Engineer: A leucine at the end of a strand, touched by two antibody loops, marks this site on small ribosomal subunit protein uS17 from Atribacterota. The binder is an antibody Fv, numbered sequentially along each chain.

The target is: MADRKRFTGEIISNKMDKTVLVRVTRISEHPFYKKKMKKSKKYKAHDEAGICEIGDRVIIEETKPLSKTVRWRVVDVTLKAKVKGGEDIDSTENNA

The starting design is: VH: EVQLVQSGAEVKKPGESLKISCKGSGYTFTSYNMHWVRQAPGQRLEWMGSISTKYGSPAYNQKFKDRFVFSLDTSVSTAYLQISSLKAEDTAVYYCARTRYGSLDYWGQGTTVTVSS VL: DIQMTQSPSSVSASVGDRVTITCSASQGIGNAVNWYQQKPGKAPKLLIYHADDLESGVPSRFSGSGSGTDFTLTISSLQPEDFATYYCQYTWDYISTFGGGTKLEIK

A model of the two together, with the target as the first chain:
Amino acid sequence: MADRKRFTGEIISNKMDKTVLVRVTRISEHPFYKKKMKKSKKYKAHDEAGICEIGDRVIIEETKPLSKTVRWRVVDVTLKAKVKGGEDIDSTENNA
Amino acid sequence: EVQLVQSGAEVKKPGESLKISCKGSGYTFTSYNMHWVRQAPGQRLEWMGSISTKYGSPAYNQKFKDRFVFSLDTSVSTAYLQISSLKAEDTAVYYCARTRYGSLDYWGQGTTVTVSS
Amino acid sequence: DIQMTQSPSSVSASVGDRVTITCSASQGIGNAVNWYQQKPGKAPKLLIYHADDLESGVPSRFSGSGSGTDFTLTISSLQPEDFATYYCQYTWDYISTFGGGTKLEIK
């Protein structure tokens, strides 16, 4: 019923048509040194609605392959990036 | 104008089943996922899980994975919660709520379920 | 599994008082916290999303703050209609958790 894998991640690229690149960061214990370590992996995911923007936090879900490299789909956008952050254009720097 | 309208109150005996409906209107149903939240009498809100309205894929709180089934009929903009093998501890108000960017911005009015022997 | 600890469990206050309710996560969750108000017999109502964004139609006396692990809902000048139960909600992962609730009562 709910056996599909899901990850929470951040959109880092949306340049492709209805395909986004999602960074998933995990904290794991190093098997040899037993220290906590951050590890991240990038996943290509289908964005059917075309609504994902860079910086958005999303939930991706495992799905049947949609192409050679796209085996995930965006099932939720849980946090929208603040569009007034000034990362893209000069007018965002002046937003109050 | 966004509304979530749930089916009416249920009085059931242990071992029976029920199916609660939640009909959404005033928005594009498949653009927002649906969550289910339970509240036993006098208790806190308890998140049961969610379902993707675009894909029909549910995610359950581990506590509710066995007897609780989420489903959809997108042709009538309706989400369903089915509970089987009812127990007295299932007595609660059951809410549907739609999510928008991680928050539950519109809630159904709640469906009161009473399970008594 | 992230635990959400909401405090206090109840508070008595008078109209006009400033009230602060806190919610703490067992690990960092950024700004992935929402706040809800629930009156008896009614569905919860969203007040604050993403820790500090006010939902449309919610009076400006409500505010949220915090990031990481500690989050606060503040009512700056309590009104009679504000006596209710308040819940925080964690939404970091694909699963969600509500805090235990804070019942706000008339002193």
């Amino acid at each position: 019923m709910a056996d599909r894998k899901r990850f929470t991640g951040e959109i880092i690229s949306n340049k492709m048509d209805k395909t986004v690149l999602v960074r998933v960061t995990r904290i794991s214990e190093h098997p040899f040194y037993k220290k906590k370590m951050k590890k991240s992996k990038k996943y290509k995911a289908h964005d059917e609605a075309g609504i994902c923007e860079i910086g958005d936090r999303v939930i991706i879900e495992e799905t049947k392959p949609l192409s050679k490299t796209v085996r995930w789909r965006v099932v939720d956008v849980t946090l929208k990036a603040k569009v007034k952050g000034g990362e893209d254009i000069d007018s965002t720097e002046n937003n109050a | 104008e966004v509304q979530l309208v749930q089916s009416g109150a249920e009085v059931k005996k242990p071992g029976e089943s029920l199916k609660i409906s939640c009909k959404g209107s005033g928005y594009t149903f498949t653009s927002y996922n649906m969550h289910w939240v339970r509240q036993a009498p006098g208790q806190r809100l308890e998140w049961m899980g969610s379902i993707s309205t675009k894909y029909g894929s549910p995610a359950y709180n581990q506590k509710f994975k066995d007897r609780f089934v989420f489903s959809l009929d997108t042709s009538v903009s309706t989400a369903y919660l089915q509970i089987s093998s009812l127990k007295a501890e299932d007595t609660a108000v059951y809410y549907c709520a739609r999510t928008r960017y991680g928050s539950l911005d519109y809630w159904g009015q709640g469906t009161t379920v009473t399970v008594s022997s | 599994d992230i635990q959400m600890t909401q405090s206090p469990s109840s508070v008595s206050a008078s109209v006009g008082d400033r009230v602060t309710i806190t919610c703490s996560a067992s690990q960092g969750i950024g700004n992935a916290v929402n706040w809800y108000q629930q009156k008896p017999g009614k569905a919860p109502k969203l007040l604050i999303y993403h820790a500090d964004d006010l939902e449309s139609g919610v009076p400006s006396r409500f505010s949220g703050s915090g990031s990481g692990t500690d989050f606060t809902l503040t009512i700056s000048s309590l009104q009679p209609e504000d006596f209710a139960t308040y819940y925080c909600q964690y939404t970091w992962d694909y699963i969600s958790t509500f805090g235990g609730g804070t019942k706000l009562e008339i002193k």

Analyst: All the structures and binding effects here are computed rather than measured, so they may be mistaken.

Engineer: What does N to S at position 33 of VH do?

Analyst: N33, in CDR-H1, hydrogen bonds to the backbone of target V75. The candidate comes out level in the prediction, so the parent sequence stays. Serine bonds to target D76 instead. Elsewhere, VL D93 gains a bond to the backbone of target T8, and VH S57 loses one to target R6. These exchanges may roughly cancel.

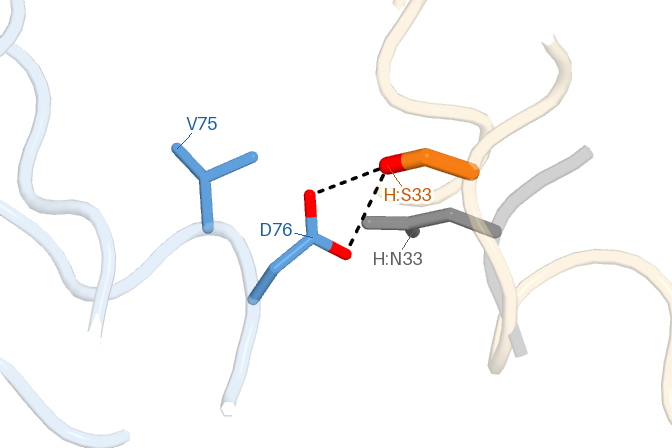
N to S at VH position 33, with the old side chain gray, the new one orange, and target V75 and D76 blue. Here and below, any dashes link polar atoms that lie close in one sampled model; a bond that most other predictions lack is treated as absent in the text.

Engineer: How about three VH mutations together: P to R at position 58, A to H at 59, and Y to T at 101?

Analyst: In CDR-H2, P58 rests against target M1 and A59 against target R6, while Y101 in CDR-H3 covers target V77 and K80. This candidate comes out far behind in the prediction and is dropped. It has no reliable docked arrangement. Losing the ring or adding positive charge near target R6 could hurt, but the effects cannot be separated.

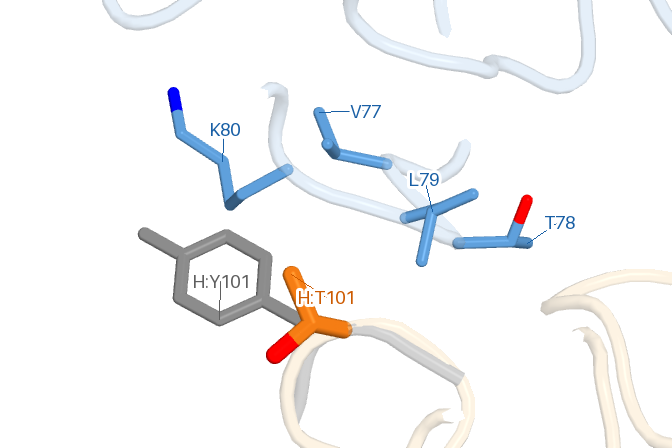
Y to T at VH position 101, overlaid on the parent's pose beside target V77, T78, L79 and K80.

Engineer: And H to K at position 50 of VL?

Analyst: H50, in CDR-L2, lies against that strand-end leucine, target L79. The candidate is expected to be a much weaker binder, so histidine stays. Its placement is uncertain, but a flexible, charged lysine plausibly covers leucine less well than a flat ring does.

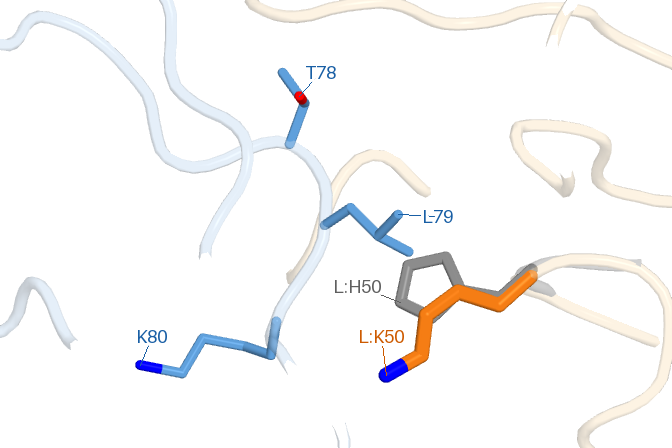
H to K at VL position 50, overlaid on the parent's pose near target T78, L79 and K80.

Engineer: What if VH takes Y to V at position 101, while VL takes I to E at 29 and D to V at 93?

Analyst: VH Y101 contacts target V77 and K80, VL I29 has no steady target partner, and VL D93 hydrogen bonds to target T8. The combination falls far behind in the prediction and is discarded. No trustworthy complex emerges. Lost contacts, or a charge disturbing CDR-L1, might contribute, though no mutation can be singled out.

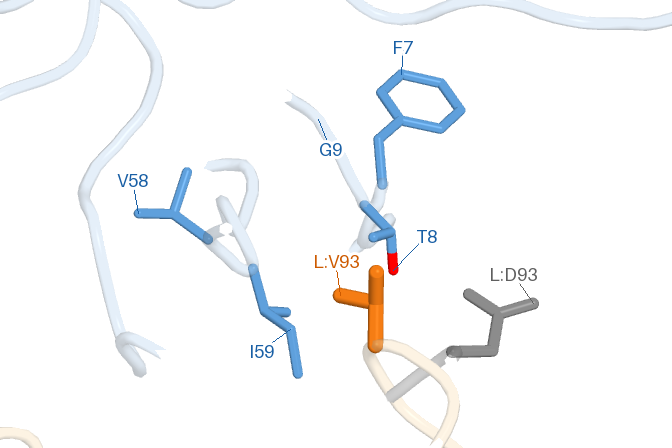
D to V at VL position 93, overlaid on the parent's pose near target F7, T8 and I59.

Engineer: What about S to G at position 57 of VH?

Analyst: This CDR-H2 serine hydrogen bonds to target R6 and E61 through its side chain, and to R6 through its backbone. A weaker binder is expected, and serine is retained. Glycine preserves only the backbone bond, which suggests the hydroxyl is useful beside these charged residues. Glycine may also loosen the loop.

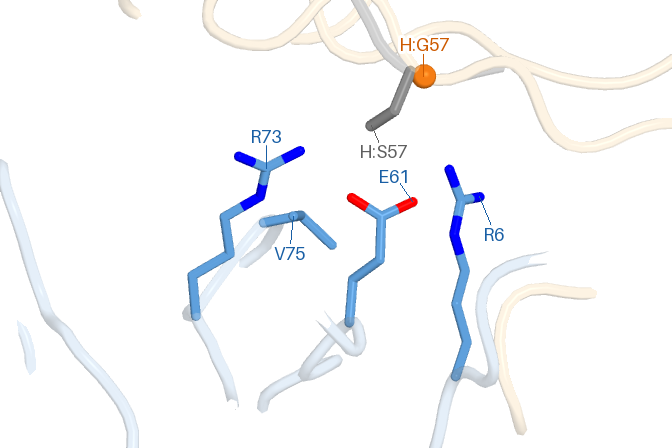
S to G at VH position 57, with target R6, E61, R73 and V75.

Engineer: Suppose VL gets D to Y at position 53, T to A at 91, and Y to L at 94.

Analyst: D53, in CDR-L2, forms a salt bridge with target K82. In CDR-L3, T91 grazes target T78, and Y94 leans on target R6 and I59. The candidate comes out ahead in the prediction, and all three mutations enter the parent sequence.

VL L94 keeps those partners and adds target F7 and T8. VL Y53 only brushes target K82 and D88, and VL A91 still grazes T78. VL A32 and W92 now meet target L79, and the W92 backbone bonds to target R57. Better nonpolar packing may outweigh the lost salt bridge, but the credit belongs to the set.

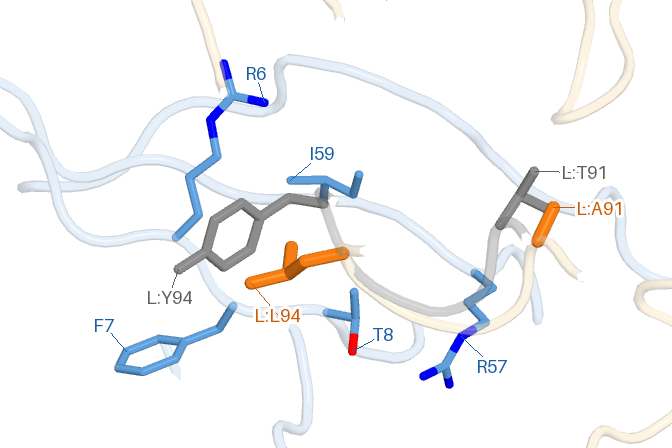
Y to L at VL position 94 and T to A at 91, with target R6, F7, T8, R57 and I59.

Engineer: What happens with N to Y at position 31 of VL?

Analyst: In the current parent, this CDR-L1 asparagine makes only glancing contact with target L79 and K82. The candidate is expected to be a stronger binder and becomes the parent sequence. Tyrosine lies against both residues and hydrogen bonds to the backbone of target K80 and K82. The VL H50 backbone also gains a bond to K82. Tyrosine probably suits this spot because it covers nonpolar side-chain carbons while reaching polar backbone groups.

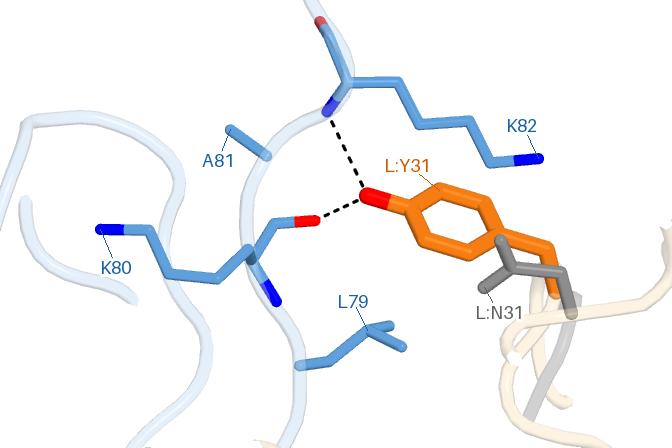
N to Y at VL position 31, with target L79, K80, A81 and K82.

Engineer: Consider T to N at position 99 of VH, with Y to N at 31 and L to Y at 94 of VL.

Analyst: VH T99 lightly touches target D76 and N94. VL Y31 engages target L79, K80 and K82, and VL L94 spans target R6, F7, T8 and I59. This comes out far behind in the prediction, leaving the parent sequence unchanged. The new contacts are uncertain. Undoing two adopted mutations is a plausible cause, although the VH change could also matter.

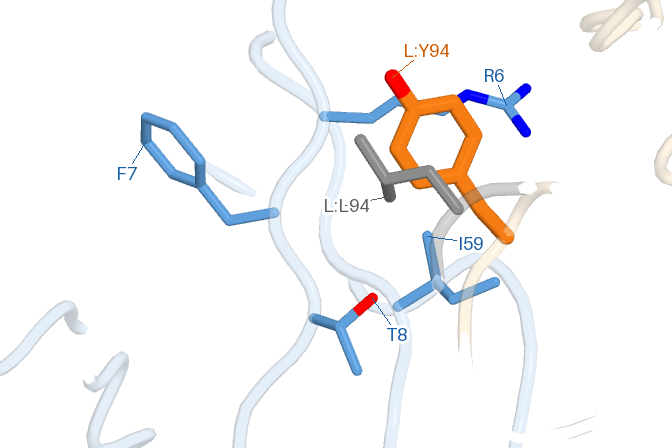
L to Y at VL position 94, with target R6, F7, T8 and I59.

Engineer: How does R to F at position 100 of VH fare?

Analyst: R100, in CDR-H3, makes a salt bridge with target D90. The candidate is expected to be a far weaker binder, so arginine remains. No dependable pose is found. Phenylalanine cannot pair with an acid, which likely accounts for the loss.

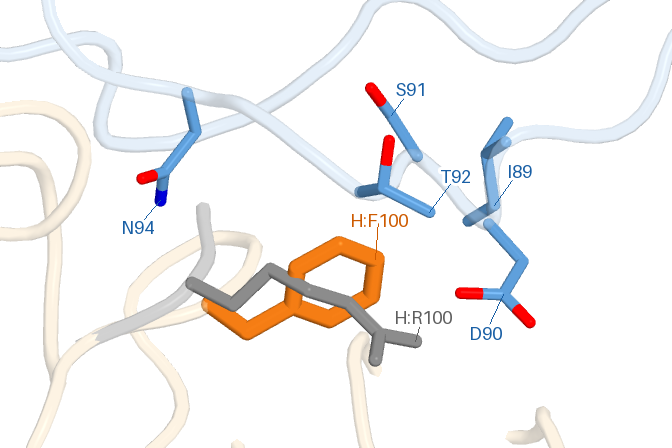
R to F at VH position 100, overlaid on the parent's pose near target I89, D90, S91, T92 and N94.

Engineer: And A to F at position 32 of VL?

Analyst: A32, in CDR-L1, sits against target L79. Phenylalanine comes out far behind in the prediction and is not kept. The complex is poorly defined, but the ring may simply be too large for a space that a methyl group fills.

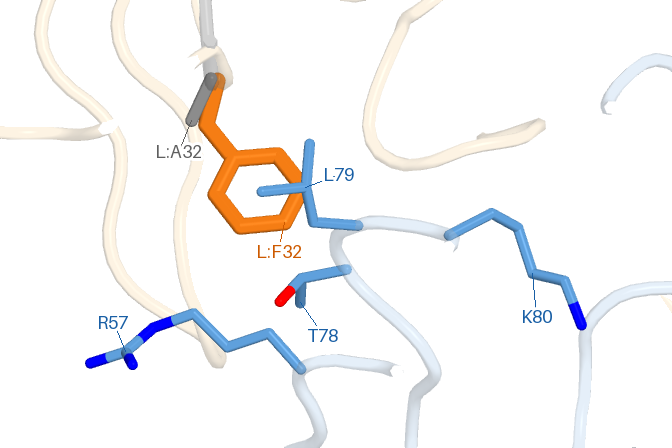
A to F at VL position 32, overlaid on the parent's pose near target R57, T78, L79 and K80.

Engineer: What about Y to F at position 101 of VH?

Analyst: Y101 now contacts target V77, K80 and N94 and hydrogen bonds to the backbone of target E93. The two come out about even in the prediction, and the parent sequence keeps tyrosine. Phenylalanine holds on to V77 and K80 but gives up the other contacts, suggesting that the ring matters more than the hydroxyl.

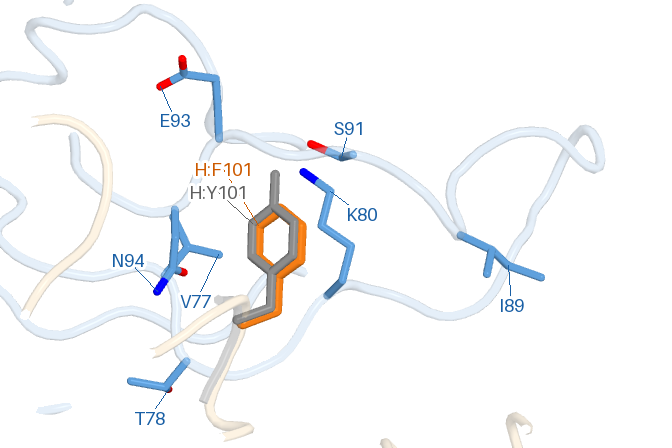
Y to F at VH position 101, with target residues including V77, K80, E93 and N94.

Engineer: What follows from D to K at position 52 of VL?

Analyst: D52, in CDR-L2, forms a salt bridge with target K82. A much weaker binder is expected, so aspartate stays. The candidate has no reliable placement, and the likely reason is that an attractive charge pair becomes a repulsive one.

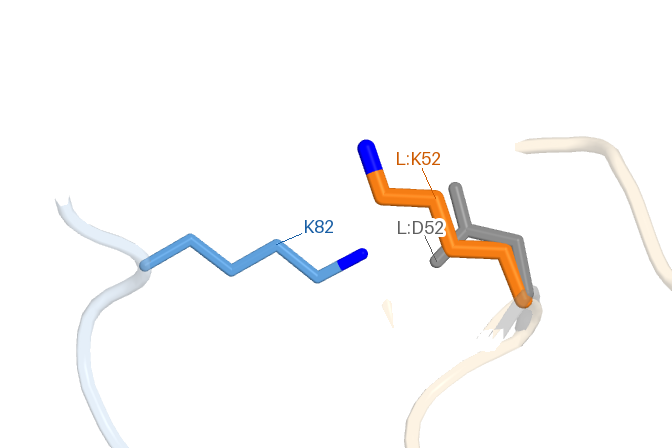
D to K at VL position 52, overlaid on the parent's pose beside target K82.

Engineer: Take Y to L at position 55 of VH, plus A to G at 32 and W to V at 92 of VL.

Analyst: VH Y55 rests on target R73 and V75, and VL A32 on target L79. VL W92 contacts target R57 and L79, with a backbone bond to R57. The candidate comes out behind in the prediction and is set aside. Leucine and valine keep the same packing partners, although valine's backbone bonds to target T78 instead, and glycine scarcely reaches L79. All three side chains shrink, so together they probably bury less surface.

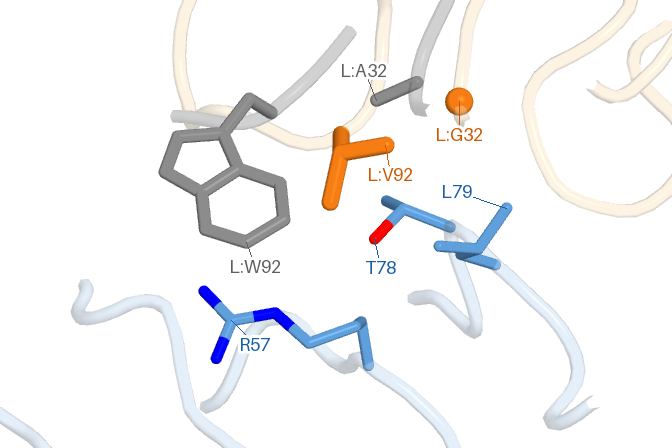
W to V at VL position 92 and A to G at 32, with target R57, T78 and L79.

Engineer: How about Y to K at position 31 of VL?

Analyst: Y31 covers target L79 and K82 and bonds to the backbone of target K80 and K82. Lysine lands far behind in the prediction, so tyrosine is retained. Its contacts cannot be assigned. It removes the ring and brings positive charge near the target's lysines, and both changes may hurt.

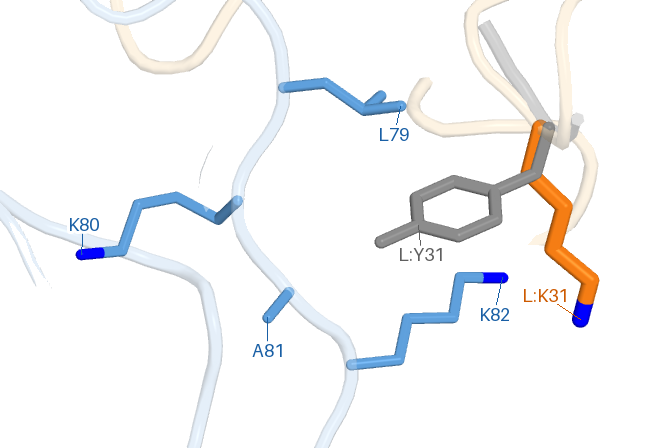
Y to K at VL position 31, overlaid on the parent's pose near target L79, K80, A81 and K82.

Engineer: And T to Y at position 53 of VH?

Analyst: T53, in CDR-H2, hydrogen bonds to target N95. This candidate is expected to be a far weaker binder and is dropped. No convincing arrangement appears. Tyrosine carries its hydroxyl much farther out, so it may lose the bond and crowd the target's tail.

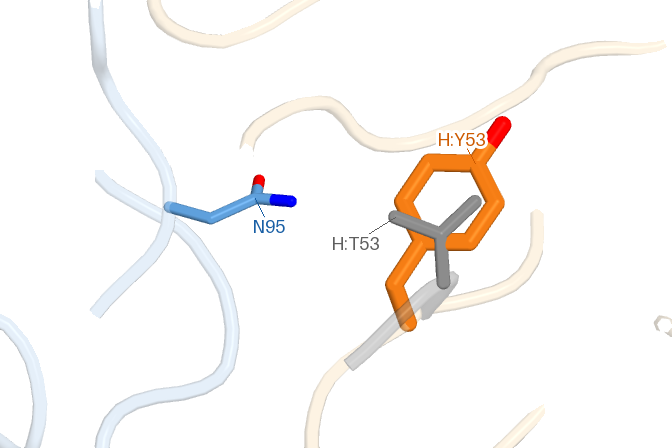
T to Y at VH position 53, overlaid on the parent's pose beside target N95.

Engineer: Which design is best overall?

Analyst: The one with four VL mutations: N to Y at position 31, D to Y at 53, T to A at 91, and Y to L at 94. It comes out far ahead of the start in the prediction, with moderate confidence in the modelled interface.

Its sequence is: VH: EVQLVQSGAEVKKPGESLKISCKGSGYTFTSYNMHWVRQAPGQRLEWMGSISTKYGSPAYNQKFKDRFVFSLDTSVSTAYLQISSLKAEDTAVYYCARTRYGSLDYWGQGTTVTVSS VL: DIQMTQSPSSVSASVGDRVTITCSASQGIGYAVNWYQQKPGKAPKLLIYHADYLESGVPSRFSGSGSGTDFTLTISSLQPEDFATYYCQYAWDLISTFGGGTKLEIK

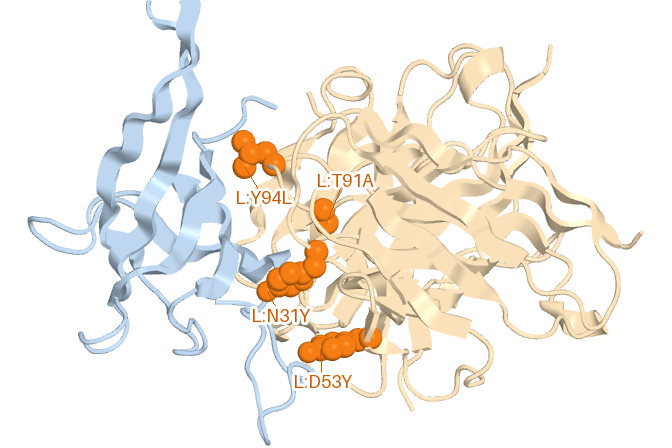
The whole final complex, with the target pale blue, the binder pale orange, and side chains that differ from the start as orange spheres.

Engineer: So what does this target want from a binder?

Analyst: The predictions favor close packing around target L79, with tyrosine at VL 31, a small alanine at VL 32 and histidine at VL 50. Tryptophan at VL 92 joins that cluster, and leucine at VL 94 covers target R6, F7, T8 and I59, though both are judged only from combined mutations. At VH 101, either tyrosine or phenylalanine serves against target V77 and K80.

They also favor complementary charges, with VL D52 facing target K82 and VH R100 facing target D90. Short hydroxyl side chains suit VH 57, beside target R6 and E61, and VH 53, beside target N95. They argue against lysine at VL 31, 50 or 52, bulky rings at VL 32 or VH 53, and removing the polar groups at VH 57 or 100.